# Nanobody variants against bleomycin resistance protein

Target, bacterial bleomycin resistance protein: MKKVTQHVIPAVRVASYALSRPYYEKLGFRELWTHQFEPGHPVFAAIARGDMQIFLTEHVGDCAFGALVHFYVDDVDAVHAEFVRQGLHVTEPPGNDLGPSVRNMLMVDPDGNRLSFITVTEL

Starting nanobody, numbered sequentially: QLQLVESGGGLVQAGGSLRLSCTASGSTFYAGWFRQGPGKEREFVAYISWNGVDIYYADSVKGRFTISRDNAKNTLYLQMNSLKSEDTAVYYCAATNFFNRPYEVWGKGTRVTVSS

The two are predicted to dock like this:
Amino acid sequence: MKKVTQHVIPAVRVASYALSRPYYEKLGFRELWTHQFEPGHPVFAAIARGDMQIFLTEHVGDCAFGALVHFYVDDVDAVHAEFVRQGLHVTEPPGNDLGPSVRNMLMVDPDGNRLSFITVTEL
Amino acid sequence: QLQLVESGGGLVQAGGSLRLSCTASGSTFYAGWFRQGPGKEREFVAYISWNGVDIYYADSVKGRFTISRDNAKNTLYLQMNSLKSEDTAVYYCAATNFFNRPYEVWGKGTRVTVSS
């Protein structure tokens, strides 16, 4: 029996993958794969930015809109500069609202899901 | 590896009913039925999500066929009513169970023959 390295992949609810895909591409995610049984049926997609993978789902039964997902990144200020260059609206720019060792930026996707990009500095 | 085994096929008169089952060797996420008639390409019949909320039917079977699932038994069902000769086909179960890579696992099929 082969063991799978323990990890988690959150699913995020979207109304339309076709509309969400370009938004997430600007966030630096690439499409790994998609699935739908027939054209016009709900899409389920796997996307990733580096090692940070999530699912986007059009399936109404999978999860609700308004998820909160934390993405831990090496340098959230660099990520912020990238998003600004892409023309993205940044809901809360990087700040230390969560504490002096935690720098947090909040993005809100087209469906109201909250995407927090966080850098933690070790003392 | 996920395996799917269909059962319940057979010979039935037009207007009759059959219930197909598909037993999976493990949990499935999205699952569905497809069919292939004589000399035809495989076509979609019905699909159901893991919790039963998203259900879709091909237009040719809508109102006559009902898909359902029993997750405690890892079993998918297709209740076929008001059968017609054009429903004659090999019926295949297909399902997904992992999200690292898209794949569909297919059963070997069960034959349904509708006679007049």

All structures and outcomes here were computed predictions, plausible but not verified by experiment.

## Aspartate in place of Glu104

Binder Glu104, in the CDR3 loop, hydrogen-bonded to target His35 and lay against it and Phe37. The predicted effect of aspartate on binding was neutral, so the start remained the running best. Asp104 kept only the hydrogen bond, while binder Pro102 met target His35, perhaps compensating.

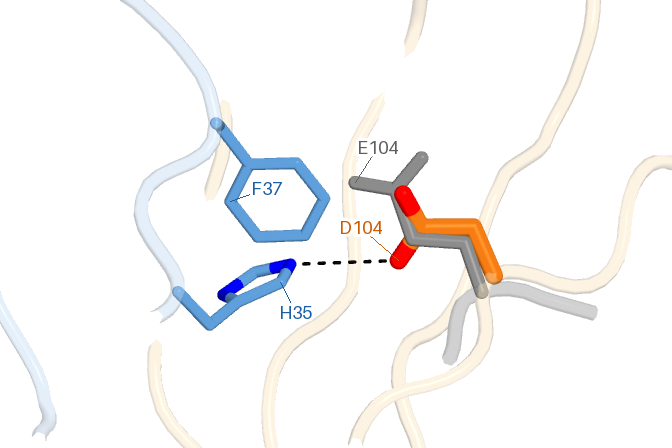
Aspartate (orange) in place of Glu104 (gray), with target His35 and Phe37 (blue). Only one of the repeated predictions is pictured each time, with dashes for its possible hydrogen bonds; the text follows the consensus of the predictions, so the two can differ.

## Leucine in place of Tyr47

Binder Tyr47, bordering CDR2, touched target Phe37 and His59 and hydrogen-bonded to the latter. Leucine seemed not to matter for predicted binding and was not kept. It retained only the Phe37 contact, suggesting that the bond was dispensable in this background.

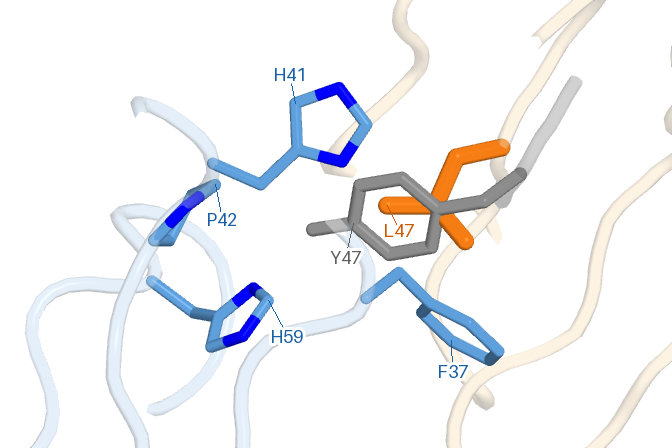
Leucine in place of Tyr47, with target Phe37 and His59.

## Methionine in place of Glu104

This change removed the binder's acidic group beside target His35 and Phe37. With methionine included, the binder was predicted to outbind the running best, and the change was carried forward. Met104 and binder Phe44 lay against target Phe37, binder Thr96 gained a hydrogen bond to target His35, and binder Arg101 reached target Trp33. A flexible, nonpolar chain probably suited this aromatic patch.

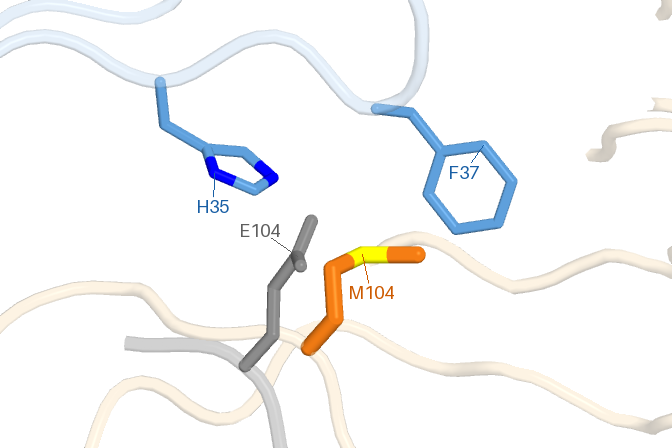
Methionine in place of Glu104, with target His35 and Phe37.

## Tryptophan in place of Gly32

Binder Gly32, at the end of CDR1, only grazed target Phe37. For the tryptophan variant, predicted affinity fell sharply below the running best. No reliable complex emerged, possibly because the large ring had no room.

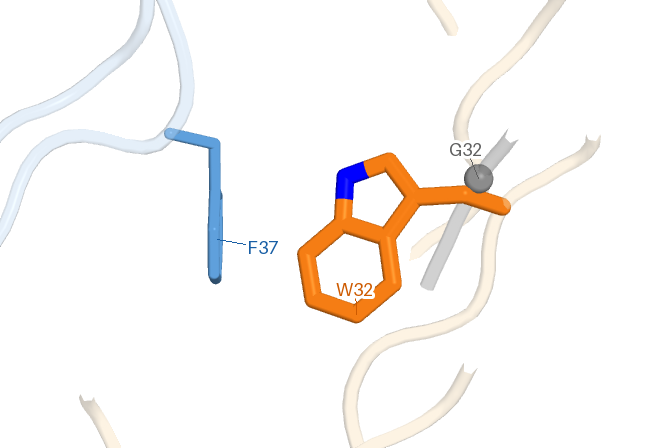
Tryptophan in place of Gly32, with target Phe37.

## Tyrosine in place of Phe29

Binder Phe29, in CDR1, rested on target Phe44. Tyrosine was predicted to favor complex formation strongly and joined the running best. Its ring lay against target Asp62 instead. The added hydroxyl may have suited that acidic neighbor, though the contact alone did not explain so large a gain.

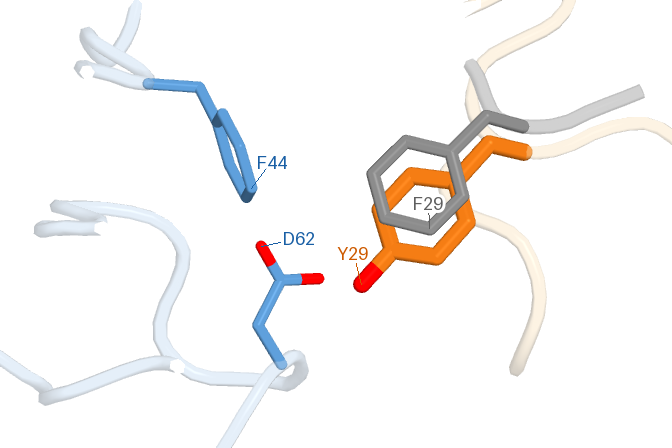
Tyrosine in place of Phe29, with target Phe44 and Asp62.

## Valine in place of Tyr47, histidine in place of Pro102

Binder Tyr47 touched target Phe37 and His41 and hydrogen-bonded to His59, while Pro102, in CDR3, met target Trp33 and His35. In predicted binding, the pair was a large step backward from the running best. With no credible binding geometry, neither change could be singled out.

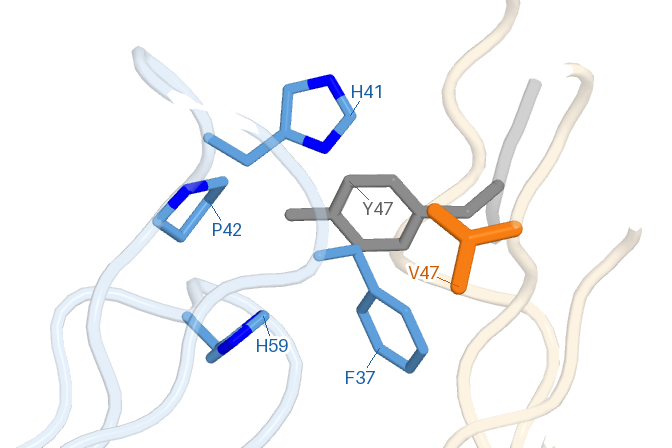
Valine in place of Tyr47, with target Phe37, His41 and His59.

## Phenylalanine in place of Gly32, leucine in place of Asn51

Binder Gly32 skimmed target Phe37, and Asn51, in CDR2, hydrogen-bonded to the backbone of target Gly61. The computed effect on binding, judged against the running best, was a large reduction. The variant could not be placed reliably. Crowding, leucine's inability to make that bond, or both may have been responsible.

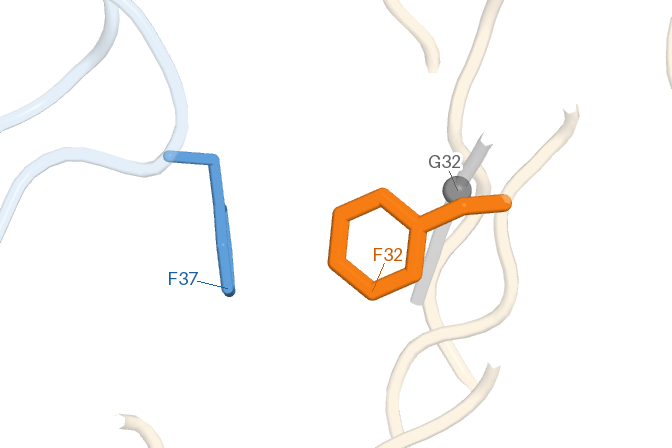
Phenylalanine in place of Gly32, with target Phe37.

## Leucine in place of Tyr30, isoleucine in place of Arg101

Binder Tyr30, in CDR1, touched target His35, Phe37, Phe44, His59 and Asp62, hydrogen-bonding to the last two. Arg101, in CDR3, only brushed target Trp33. The pair seemed to help predicted binding, and both were carried forward.

Leu30 kept target Phe37 and His59, while Ile101 covered target Trp33, His35 and Phe44. Binder Tyr29 gained target Phe44 and a hydrogen bond to His59. Binder Phe98 left target Trp33 and Phe44, and binder Pro102 left target His35. Nonpolar packing against these rings probably helped, but neither change was tested alone.

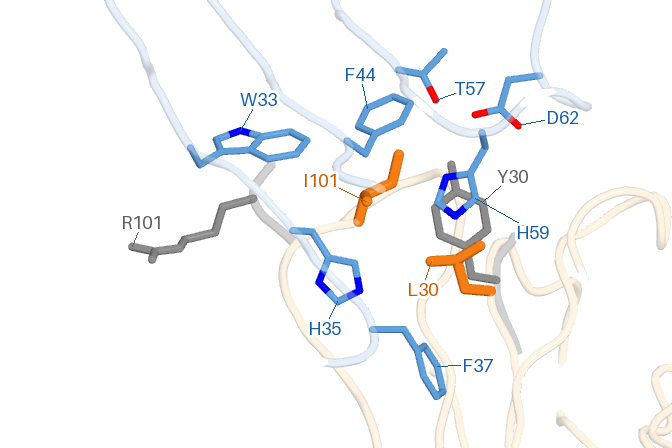
Leucine in place of Tyr30 and isoleucine in place of Arg101, with target Trp33, His35, Phe37, Phe44 and His59.

## Leucine in place of Tyr56

Binder Tyr56, just past the CDR2 loop, lay against target His41 and Pro42. With leucine included, the binder was expected to fall far short of the running best. Leu56 touched only His41, and binder Tyr29 and Tyr47 lost their hydrogen bonds to target His59. The broad ring may have steadied the whole interface.

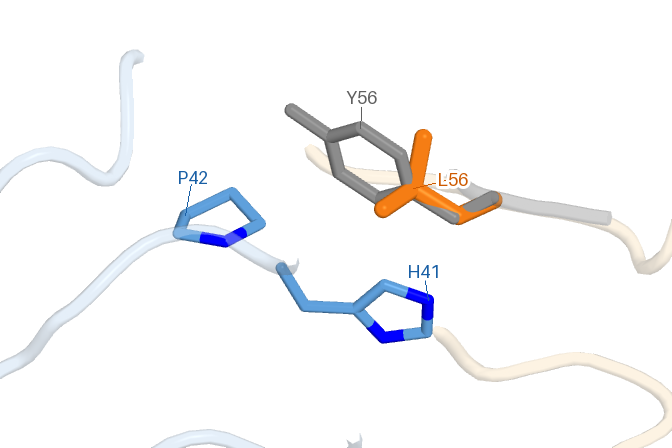
Leucine in place of Tyr56, with target His41 and Pro42.

## Asparagine in place of Asp54

Binder Asp54, in CDR2, touched target His59 and hydrogen-bonded to the backbone of target Val60 and Gly61. For the asparagine variant, modelled affinity dropped steeply relative to the running best. Asn54 bonded only to Val60, binder Val53 shifted from target Gly61 to Val60, and both tyrosine bonds to target His59 disappeared. A carboxylate, with two accepting oxygens, probably held this loop better than an amide.

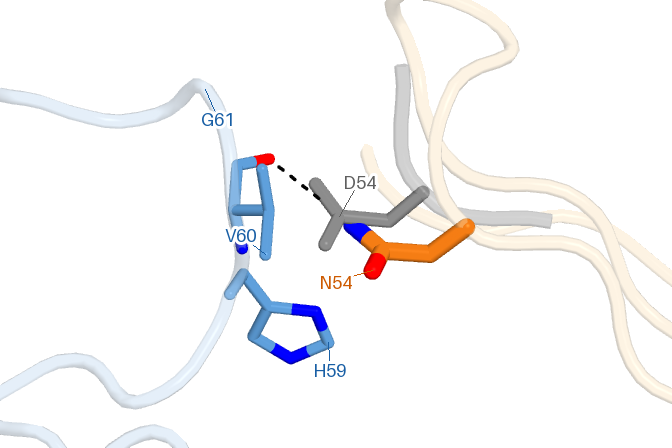
Asparagine in place of Asp54, with target His59, Val60 and Gly61.

## Asparagine in place of both Tyr29 and Tyr47

Both binder tyrosines hydrogen-bonded to target His59. Tyr29 also bonded to target Asp62 and touched target Phe44, while Tyr47 touched target Phe37 and His41. The pair was predicted to disfavor complex formation strongly and was dropped.

Asn29 made no lasting contact, while Asn47 kept Phe37 and bonded to His41. Binder Asp54 traded its bond to target Val60 for one to His59, binder Trp50 lost its bond to target Asp62, and binder Ile101 left target His35. The amides were probably too short to stand in for tyrosines.

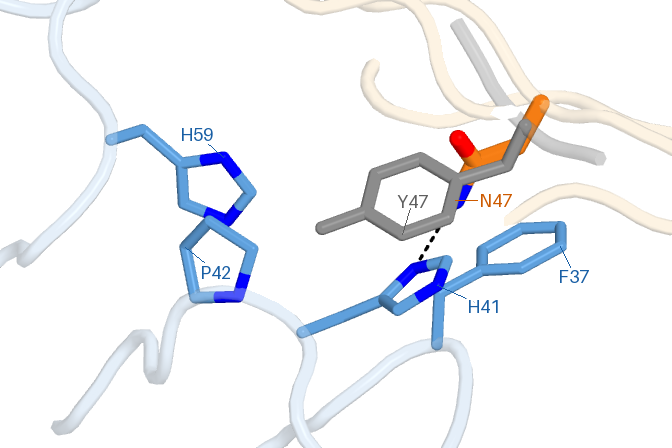
Asparagine in place of Tyr47, with target Phe37, His41 and His59.

## Isoleucine in place of Tyr47

Binder Tyr47 spanned target Phe37, His41 and His59. In predicted binding, isoleucine was a long step back from the running best. It kept only Phe37, and binder Tyr29 lost its bond to target His59. Since leucine had been tolerated earlier, isoleucine's branching near the backbone or the changed background may have mattered.

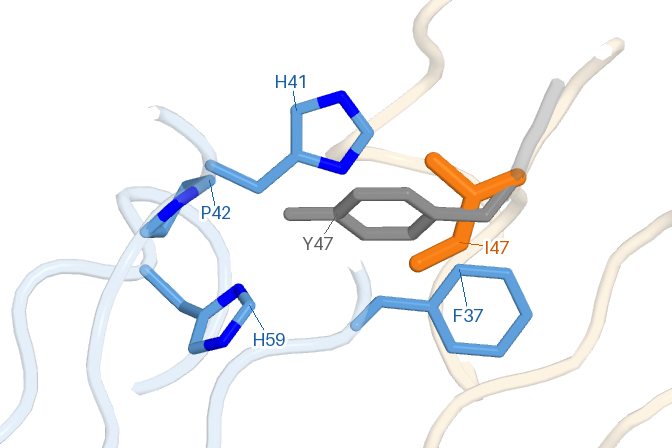
Isoleucine in place of Tyr47, with target Phe37, His41 and His59.

## Serine in place of Tyr29

Binder Tyr29 linked target Phe44, His59 and Asp62. Judged against the running best, serine's predicted effect on binding was a severe reduction. Ser29 held no stable contact, binder Trp50 lost its bond to target Asp62, and binder Ile101 left target Phe44. A hydroxyl without the ring's reach apparently did not suffice.

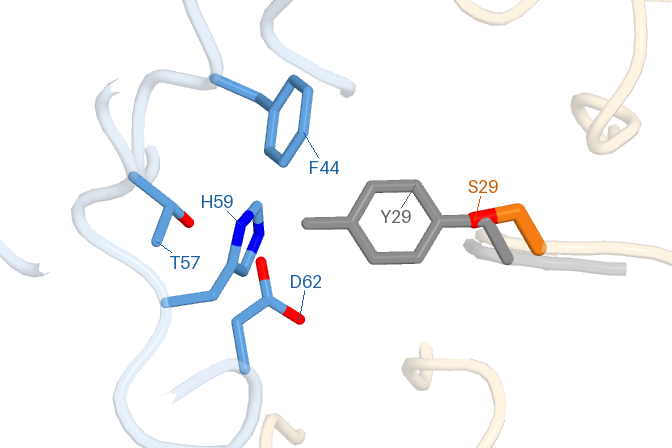
Serine in place of Tyr29, with target Phe44, His59 and Asp62.

## Tryptophan in place of Leu30, histidine in place of Tyr47

Binder Leu30 and Tyr47 both contacted target Phe37 and His59, and Tyr47 also met target His41. The pair seemed to hurt predicted binding badly and was not kept. Trp30 added target His35 and Phe44, His47 bonded to target His41 instead of His59, and binder Asp54 gained a bond to His59. However, binder Tyr29 lost target Phe44 and its hydrogen bonds, suggesting that the new contacts displaced more useful ones.

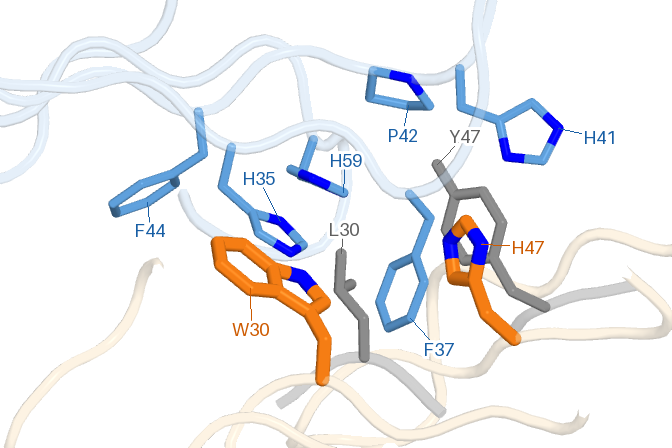
Tryptophan in place of Leu30 and histidine in place of Tyr47, with target His35, Phe37, His41, Phe44 and His59.

## Glycine in place of Asp54, leucine in place of Thr96

Binder Asp54 held the target loop from His59 to Gly61, and Thr96, in CDR3, touched target His35. With both changes included, the binder was predicted to trail the running best by far. No dependable complex emerged. Losing the carboxylate was a plausible cause, though leucine's share remained unknown.

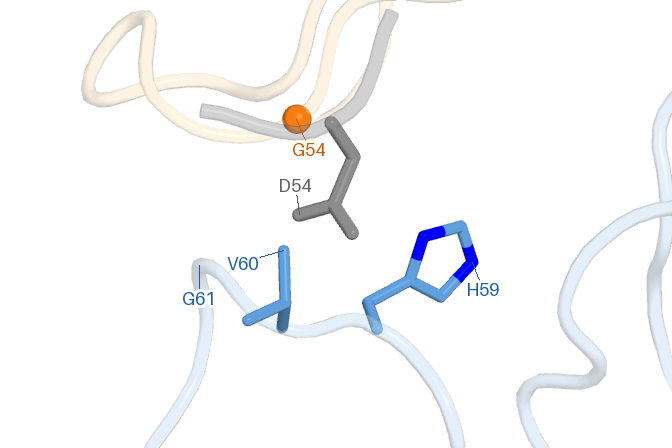
Glycine in place of Asp54, with target His59, Val60 and Gly61.

## Glycine in place of Pro102

Binder Pro102 rested on target Trp33. For the glycine variant, predicted affinity fell relative to the running best. Gly102 only brushed target Trp33 and His35, and binder Ile101 lost His35. Proline probably supplied both contact surface and loop stiffness.

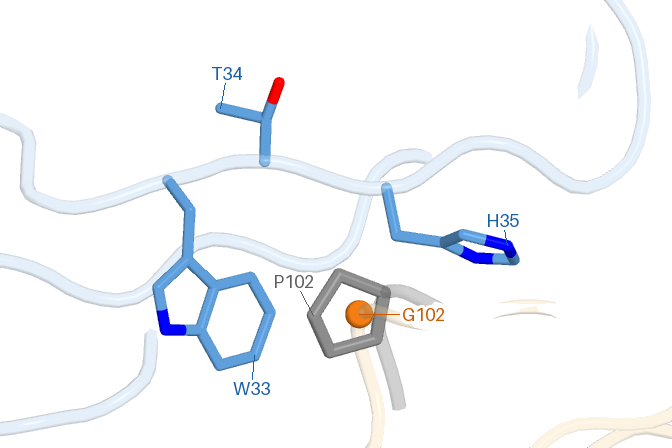
Glycine in place of Pro102, with target Trp33 and His35.

## Isoleucine in place of Tyr29, phenylalanine in place of Gly32

Binder Tyr29 engaged target Phe44, His59 and Asp62, while binder Gly32 scarcely reached target Phe37. The pair was predicted to disfavor complex formation heavily and was dropped. No trustworthy geometry was available to explain this, though lost hydrogen bonds and crowding were both plausible.

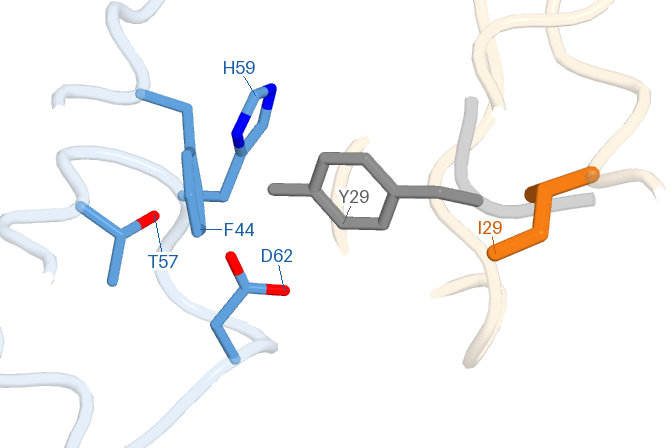
Isoleucine in place of Tyr29, laid onto the earlier design's pose, with target Phe44, His59 and Asp62.

## The final design and what the target favored

Overall best design: QLQLVESGGGLVQAGGSLRLSCTASGSTYLAGWFRQGPGKEREFVAYISWNGVDIYYADSVKGRFTISRDNAKNTLYLQMNSLKSEDTAVYYCAATNFFNIPYMVWGKGTRVTVSS

It carried tyrosine in place of Phe29, leucine in place of Tyr30, isoleucine in place of Arg101 and methionine in place of Glu104. Its interface was modelled confidently, and its predicted binding far exceeded the start's.

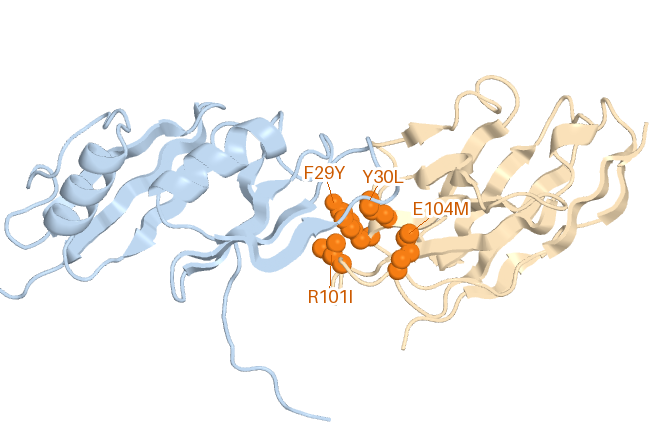
The final complex, with the target pale blue, the binder pale orange and the changed side chains as orange spheres.

Against the target's aromatic patch of Trp33, His35, Phe37 and Phe44, the predictions favored moderately sized nonpolar binder residues: Leu30 and Ile101 as a pair, Pro102 and Met104. At the target loop from His59 to Asp62, they favored hydrogen bonding from binder Tyr29 and Asp54, accompanied by Tyr47, Trp50 and Asn51. Over target His41 and Pro42, they preferred the ring of binder Tyr56.

In the binder, the predictions argued against bulky rings at position 32, smaller side chains at 29 or 56, loss of the carboxylate at 54 and glycine at 102. Although leucine was tolerated at 47 in the starting design, every later variant that replaced that tyrosine was predicted to bind far worse.